Biochemist: The target is a Novosphingobium (S)-ureidoglycine aminohydrolase cupin domain-containing protein: MALALPATAALADTGAASITKPAKLASSAVTAALASSAAHHSNEGGAAVSDLPQLHSADKKFMSGAYAVAGPNHGSFTGAGYPVNEFMVFLSGGVTLTSADGTVLEVKAGDAVSIPKGWLGRWDSAGYQKFYVVYDPEKPVE

The starting antibody Fv, numbered sequentially along each chain, is: VH: QVQLVQSGGGLVKPGGSLRLSCAASGFDFSKNWMSWIRQAPGKGLEWVSDISHNGSRIEYADFVKGRLTISRDNVKNSMYLHMNSLRVEDTAVYYCARGLMIFAVWGQGTLVTVSA VL: EIVMTQSPGTLSLSPGETATLSCRASQMDENPVWAWYQQRRGQAPRLLIYGDSTRNTDTPDRFRGSGSGTDFILTISRLEPEDFAVYYCQYGNDEPITFGQGTKLEIK

Structural biologist: All structures and binding changes here are predicted by a model, not measured in the lab.

Biochemist: What does heavy-chain R57->K/L100->H with light-chain G51->R do?

Structural biologist: It is predicted to be deleterious. In CDR-H3, L100 rests against target R122, whereas histidine only grazes that area. Heavy-chain K57 keeps a positive charge near the same arginine. Light-chain R51 gains contacts with target G118 and L120, but these may not repay the lost packing.

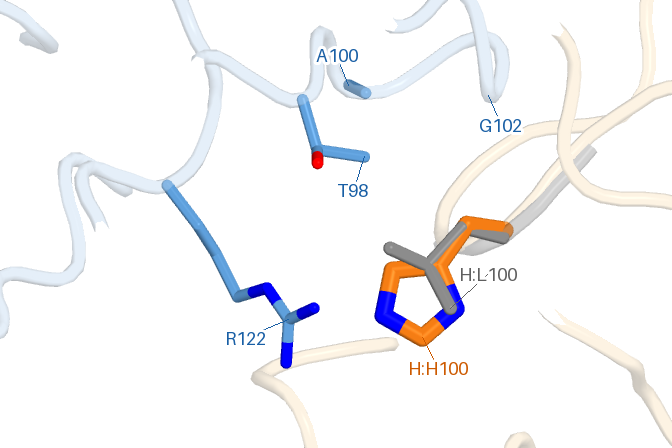
Heavy-chain L100->H beside target T98, A100, G102 and R122, with the old side chain gray, the new one orange and target residues blue. Throughout, dashed lines are the polar contacts of just the one model drawn; a bond that most other predictions lack is treated as absent in the text.

Biochemist: And heavy-chain N32->A/I102->V with light-chain E95->D?

Structural biologist: The calculation favors it, so it becomes the parent sequence. Heavy-chain A32 gives up a hydrogen bond to target T103, heavy-chain V102 preserves the backbone bond to target A100, and light-chain D95 makes no lasting contact. Elsewhere, heavy-chain R98 gains a salt bridge to target D101, and heavy-chain W33 settles against target T98 and R122. The benefit may therefore be indirect.

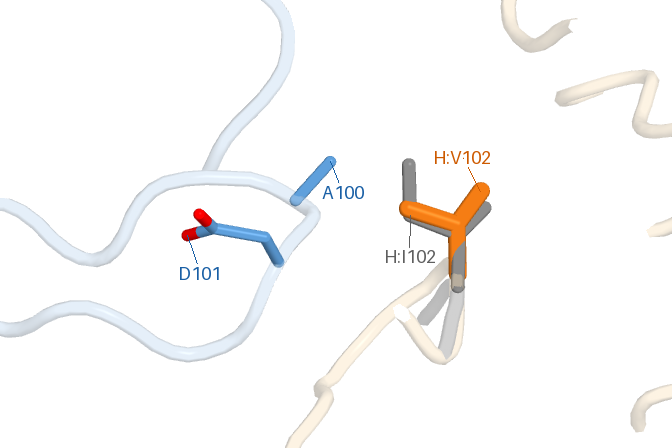
Heavy-chain I102->V beside target A100 and D101.

Biochemist: What about heavy-chain R57->D/V102->K/A104->V?

Structural biologist: This design is disfavored by the calculation. Aspartate replaces repulsion from target R122 with a salt bridge, but sacrifices one to target D124. Lysine keeps the contacts with target A100 and D101, and the new valine also meets D101. These contacts don't readily explain the decline.

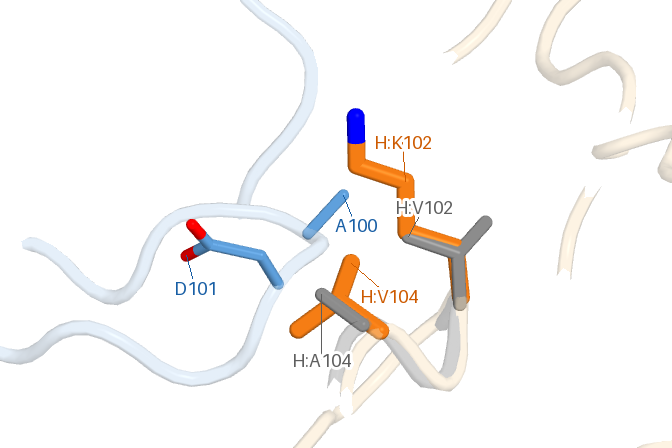
Heavy-chain V102->K/A104->V near target A100 and D101.

Biochemist: How does heavy-chain G99->P/V102->M with light-chain N93->G fare?

Structural biologist: It is predicted to be strongly deleterious, and the antibody cannot be placed reliably. In the parent sequence, heavy-chain G99 lies beside target A100 to G102, and light-chain N93 brushes target T78. Proline might distort the CDR-H3 backbone, though its effect isn't isolated.

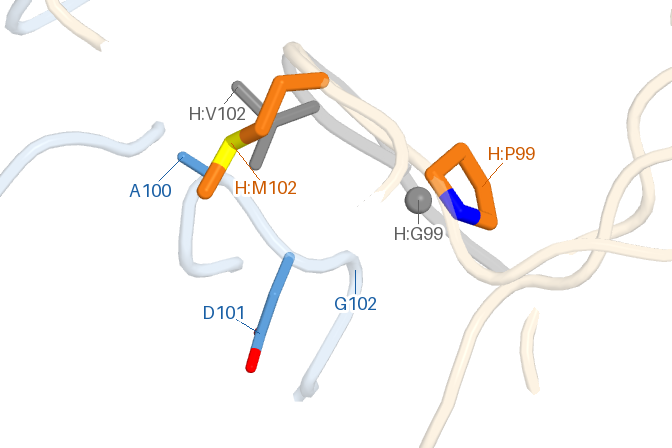
Heavy-chain G99->P/V102->M with target A100, D101 and G102.

Biochemist: And heavy-chain G99->F/V102->T with light-chain V33->E/Y50->L?

Structural biologist: The calculation strongly disfavors it, yielding no trustworthy complex. Phenylalanine may crowd CDR-H3, and glutamate puts a charge where light-chain V33 lay against target T78. The framework tyrosine had only skimmed target L120.

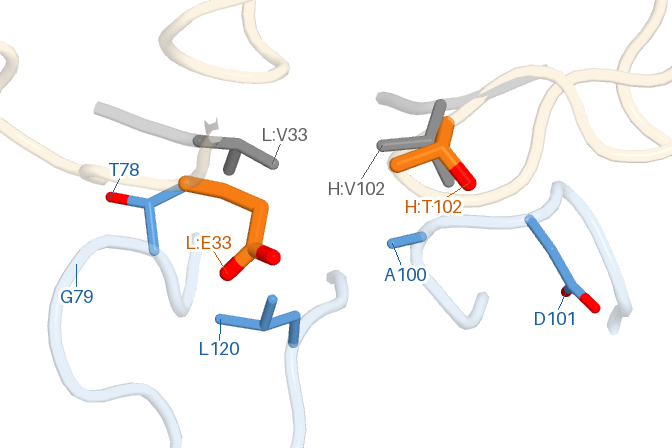
Light-chain V33->E and heavy-chain V102->T, overlaid on the parent sequence's pose, with target T78, G79, A100, D101 and L120.

Biochemist: What happens with light-chain D52->E/G92->Y?

Structural biologist: The pair is predicted to be beneficial and is carried forward. In CDR-L3, tyrosine reaches target T78, where glycine had no stable contact. Light-chain N31, V33 and D94 also gain contacts with target G79, L120 and S76, respectively. Light-chain position 52 stays off the target, so the aromatic ring is the likelier contributor.

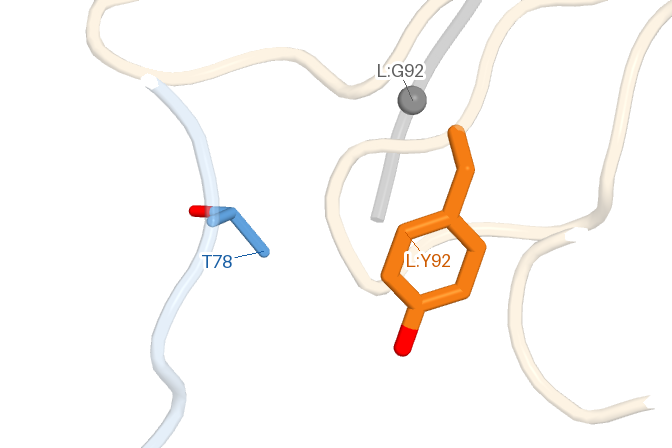
Light-chain G92->Y beside target T78.

Biochemist: What about heavy-chain K31->V/G99->S/V102->H?

Structural biologist: It is strongly disfavored by the calculation. In CDR-H1, valine retains the backbone bond to target V104 but loses lysine's packing there and its salt bridge to target E106. Serine adds a backbone bond to target G102, while histidine loses the one to target A100, suggesting that CDR-H3 sits differently.

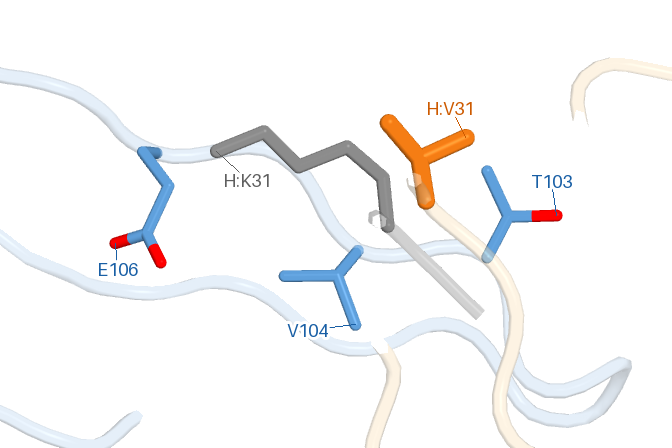
Heavy-chain K31->V with target T103, V104 and E106.

Biochemist: And heavy-chain H53->V/R57->W?

Structural biologist: These CDR-H2 mutations are predicted to be deleterious. Valine still touches target V104 but cannot replace histidine's hydrogen bond to target E106. Tryptophan removes the like charge near target R122 yet finds no steady partner. The lost bond plausibly outweighs that relief.

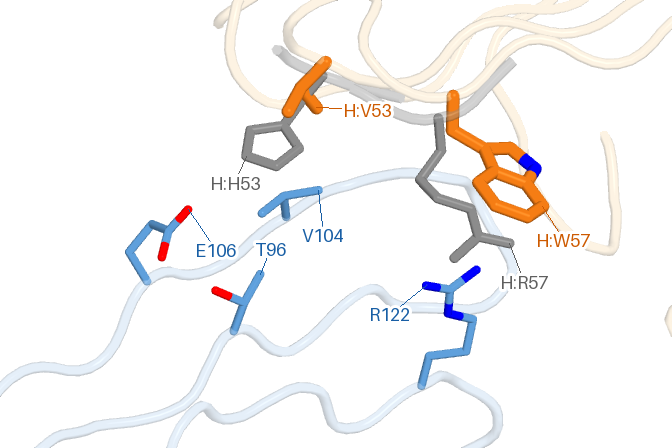
Heavy-chain H53->V/R57->W with target T96, V104, E106 and R122.

Biochemist: How about heavy-chain W33->Y/L100->K/V102->K with light-chain Y92->H?

Structural biologist: The calculation strongly disfavors this design and finds no reliable arrangement. All four original residues supplied packing, between them covering target T78, T98, A100, G102 and R122. Lysine in place of leucine beside that arginine could be repulsive, but the blame can't be divided.

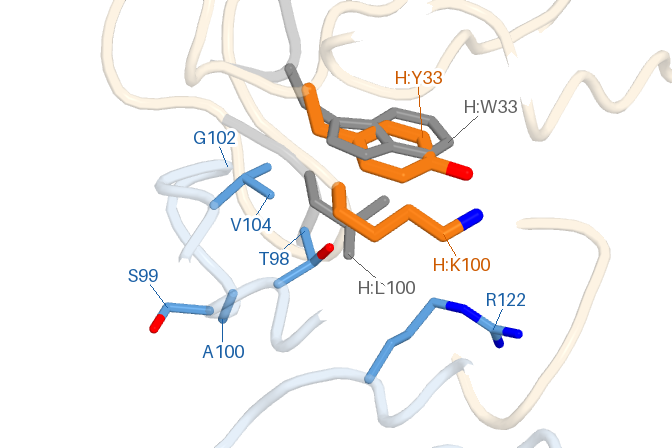
Heavy-chain W33->Y/L100->K near target T98, A100, G102 and R122.

Biochemist: What does heavy-chain V102->I with light-chain P32->G do?

Structural biologist: It is predicted to be neutral, so the parent sequence stays. Isoleucine adds contact with target D101, while heavy-chain R98 loses its hydrogen bond to that residue's backbone. In CDR-L1, glycine keeps proline's backbone bond to target G79.

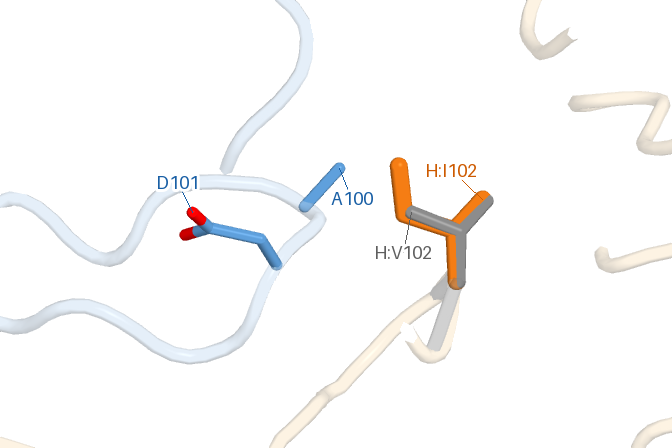
Heavy-chain V102->I beside target A100 and D101.

Biochemist: And heavy-chain R98->H with light-chain P32->V?

Structural biologist: The prediction is again neutral, and neither mutation is kept. Histidine loses the salt bridge to target D101 but still bonds to its backbone and gains packing against target G102, so the bridge appears replaceable. Valine maintains the backbone bond to target G79.

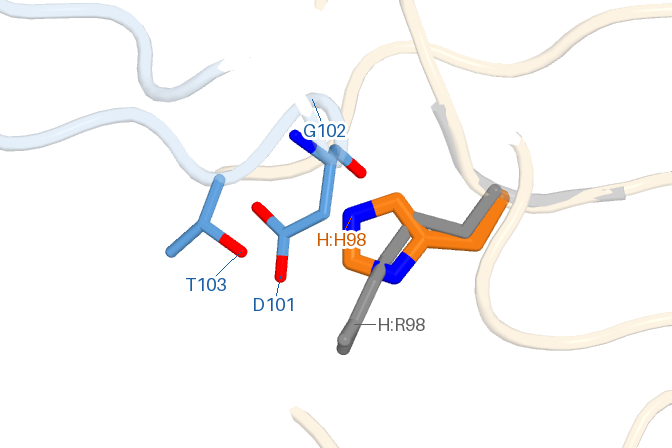
Heavy-chain R98->H with target D101, G102 and T103.

Biochemist: What about heavy-chain V102->I with light-chain N31->D/P32->I/W34->F?

Structural biologist: This too is predicted to be neutral and isn't adopted. The heavy-chain isoleucine again touches target D101. CDR-L1 retains its hydrogen bonds to target T78 and G79, although aspartate loses asparagine's packing. Neither aromatic residue at light-chain position 34 engages the target.

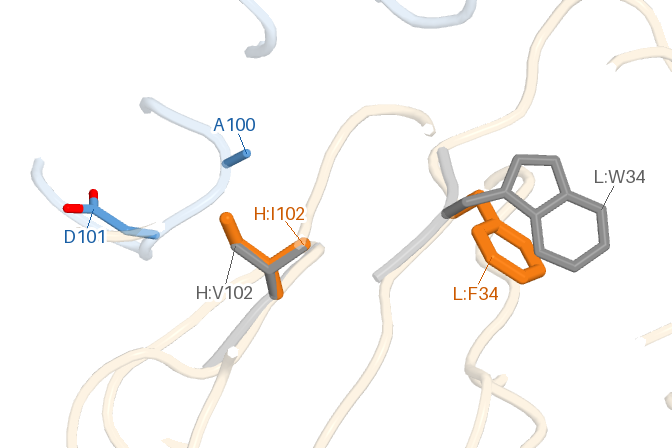
Heavy-chain V102->I and light-chain W34->F, shown with target A100 and D101.

Biochemist: How does heavy-chain K31->R with light-chain V33->I/G51->E fare?

Structural biologist: It is predicted to be strongly deleterious. Arginine keeps the salt bridge to target E106 and the backbone bond to target V104, but no longer nestles against that valine. Target L120 meets the new glutamate instead of light-chain residue 33, placing a charge beside a hydrophobic side chain. Bonds to the backbones of target G79 and D101 also disappear, so several losses may add up.

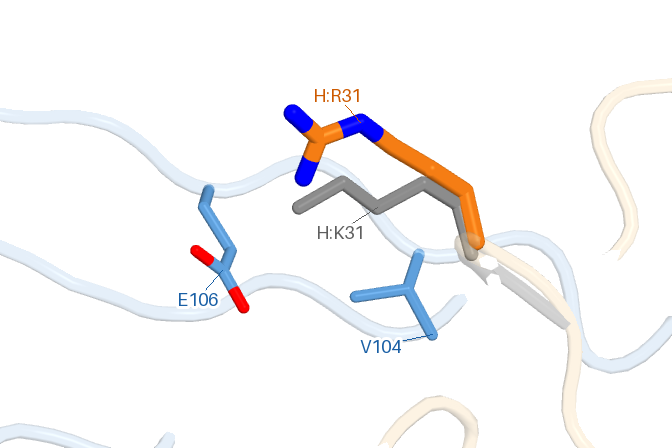
Heavy-chain K31->R beside target V104 and E106.

Biochemist: And heavy-chain R98->K/G99->D/L100->I with light-chain N31->S?

Structural biologist: The calculation strongly disfavors it, leaving no dependable structure to inspect. The mutations alter residues that held target D101, T98, R122 and T78. Aspartate may also be repelled by target D101. Every design replacing heavy-chain G99 has fared much worse, though always with other mutations present.

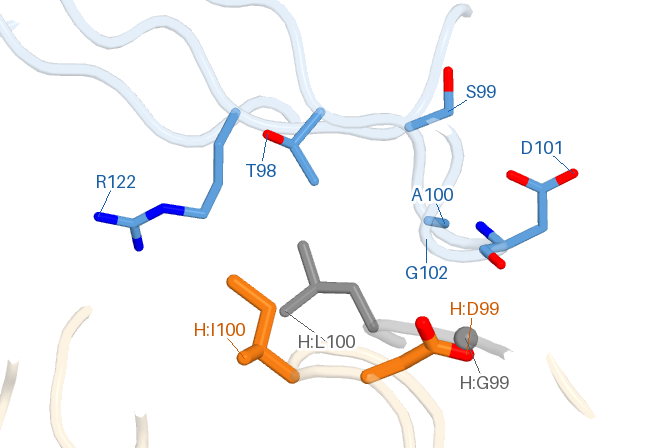
Heavy-chain G99->D/L100->I near target T98, A100, D101 and R122.

Biochemist: What about heavy-chain K31->L/W33->H/V102->I with light-chain P96->R?

Structural biologist: It is favored by the calculation and becomes the parent sequence. Leucine gives up the salt bridge but lies against both target V104 and E106. Valine and arginine at this position both lacked the V104 packing, so fit may matter more than charge. Histidine preserves tryptophan's contacts with target T98 and G102, isoleucine reaches target D101, and heavy-chain R98 gains packing against target G102 and T103. Light-chain R96 has no stable target contact. No single mutation can claim the gain.

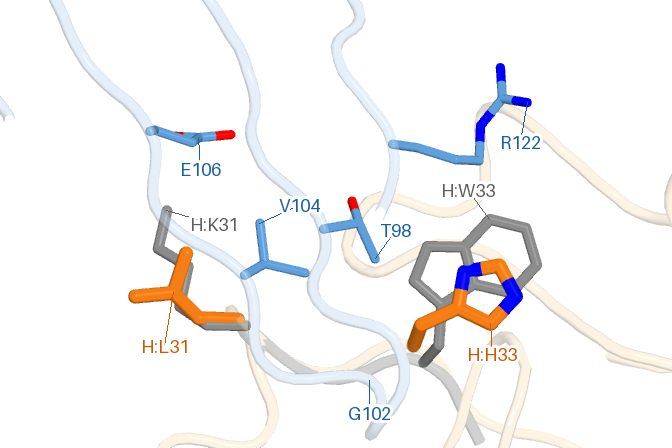
Heavy-chain K31->L/W33->H with target T98, G102, V104, E106 and R122.

Biochemist: Which design comes out best overall?

Structural biologist: That last one, which the calculation strongly favors over the start. It carries heavy-chain K31->L/N32->A/W33->H and light-chain D52->E/G92->Y/E95->D/P96->R, with heavy-chain I102 restored.

Its sequence is: VH: QVQLVQSGGGLVKPGGSLRLSCAASGFDFSLAHMSWIRQAPGKGLEWVSDISHNGSRIEYADFVKGRLTISRDNVKNSMYLHMNSLRVEDTAVYYCARGLMIFAVWGQGTLVTVSA VL: EIVMTQSPGTLSLSPGETATLSCRASQMDENPVWAWYQQRRGQAPRLLIYGESTRNTDTPDRFRGSGSGTDFILTISRLEPEDFAVYYCQYYNDDRITFGQGTKLEIK

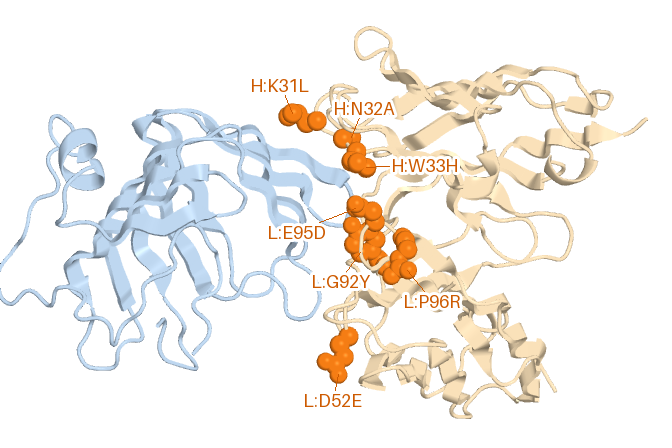
The final complex, with the target pale blue, the antibody pale orange and side chains that differ from the start as orange spheres.

Biochemist: So what does this target want from a binder?

Structural biologist: The predictions favor backbone hydrogen bonds along target A100 to V104, supported by close packing. In CDR-H3, that means glycine at 99, hydrophobic L100 and M101, and isoleucine or valine at 102, with arginine or histidine at 98 bonding to target D101. Elsewhere on the heavy chain, they favor leucine at 31 against target V104, histidine or tryptophan at 33 over target G102, and H53 bonding to target E106.

On the light chain, they favor Y92 and V33 against target T78, while position 32 bonds through its backbone and tolerates several side chains.

Because the mutations came in groups, the cautions are tentative. The predictions argue against replacing heavy-chain G99 or L100, putting polar residues at heavy-chain 102, or bringing charges against target L120. Removing the apparent repulsion between heavy-chain R57 and target R122 brought no predicted benefit in either design that did so.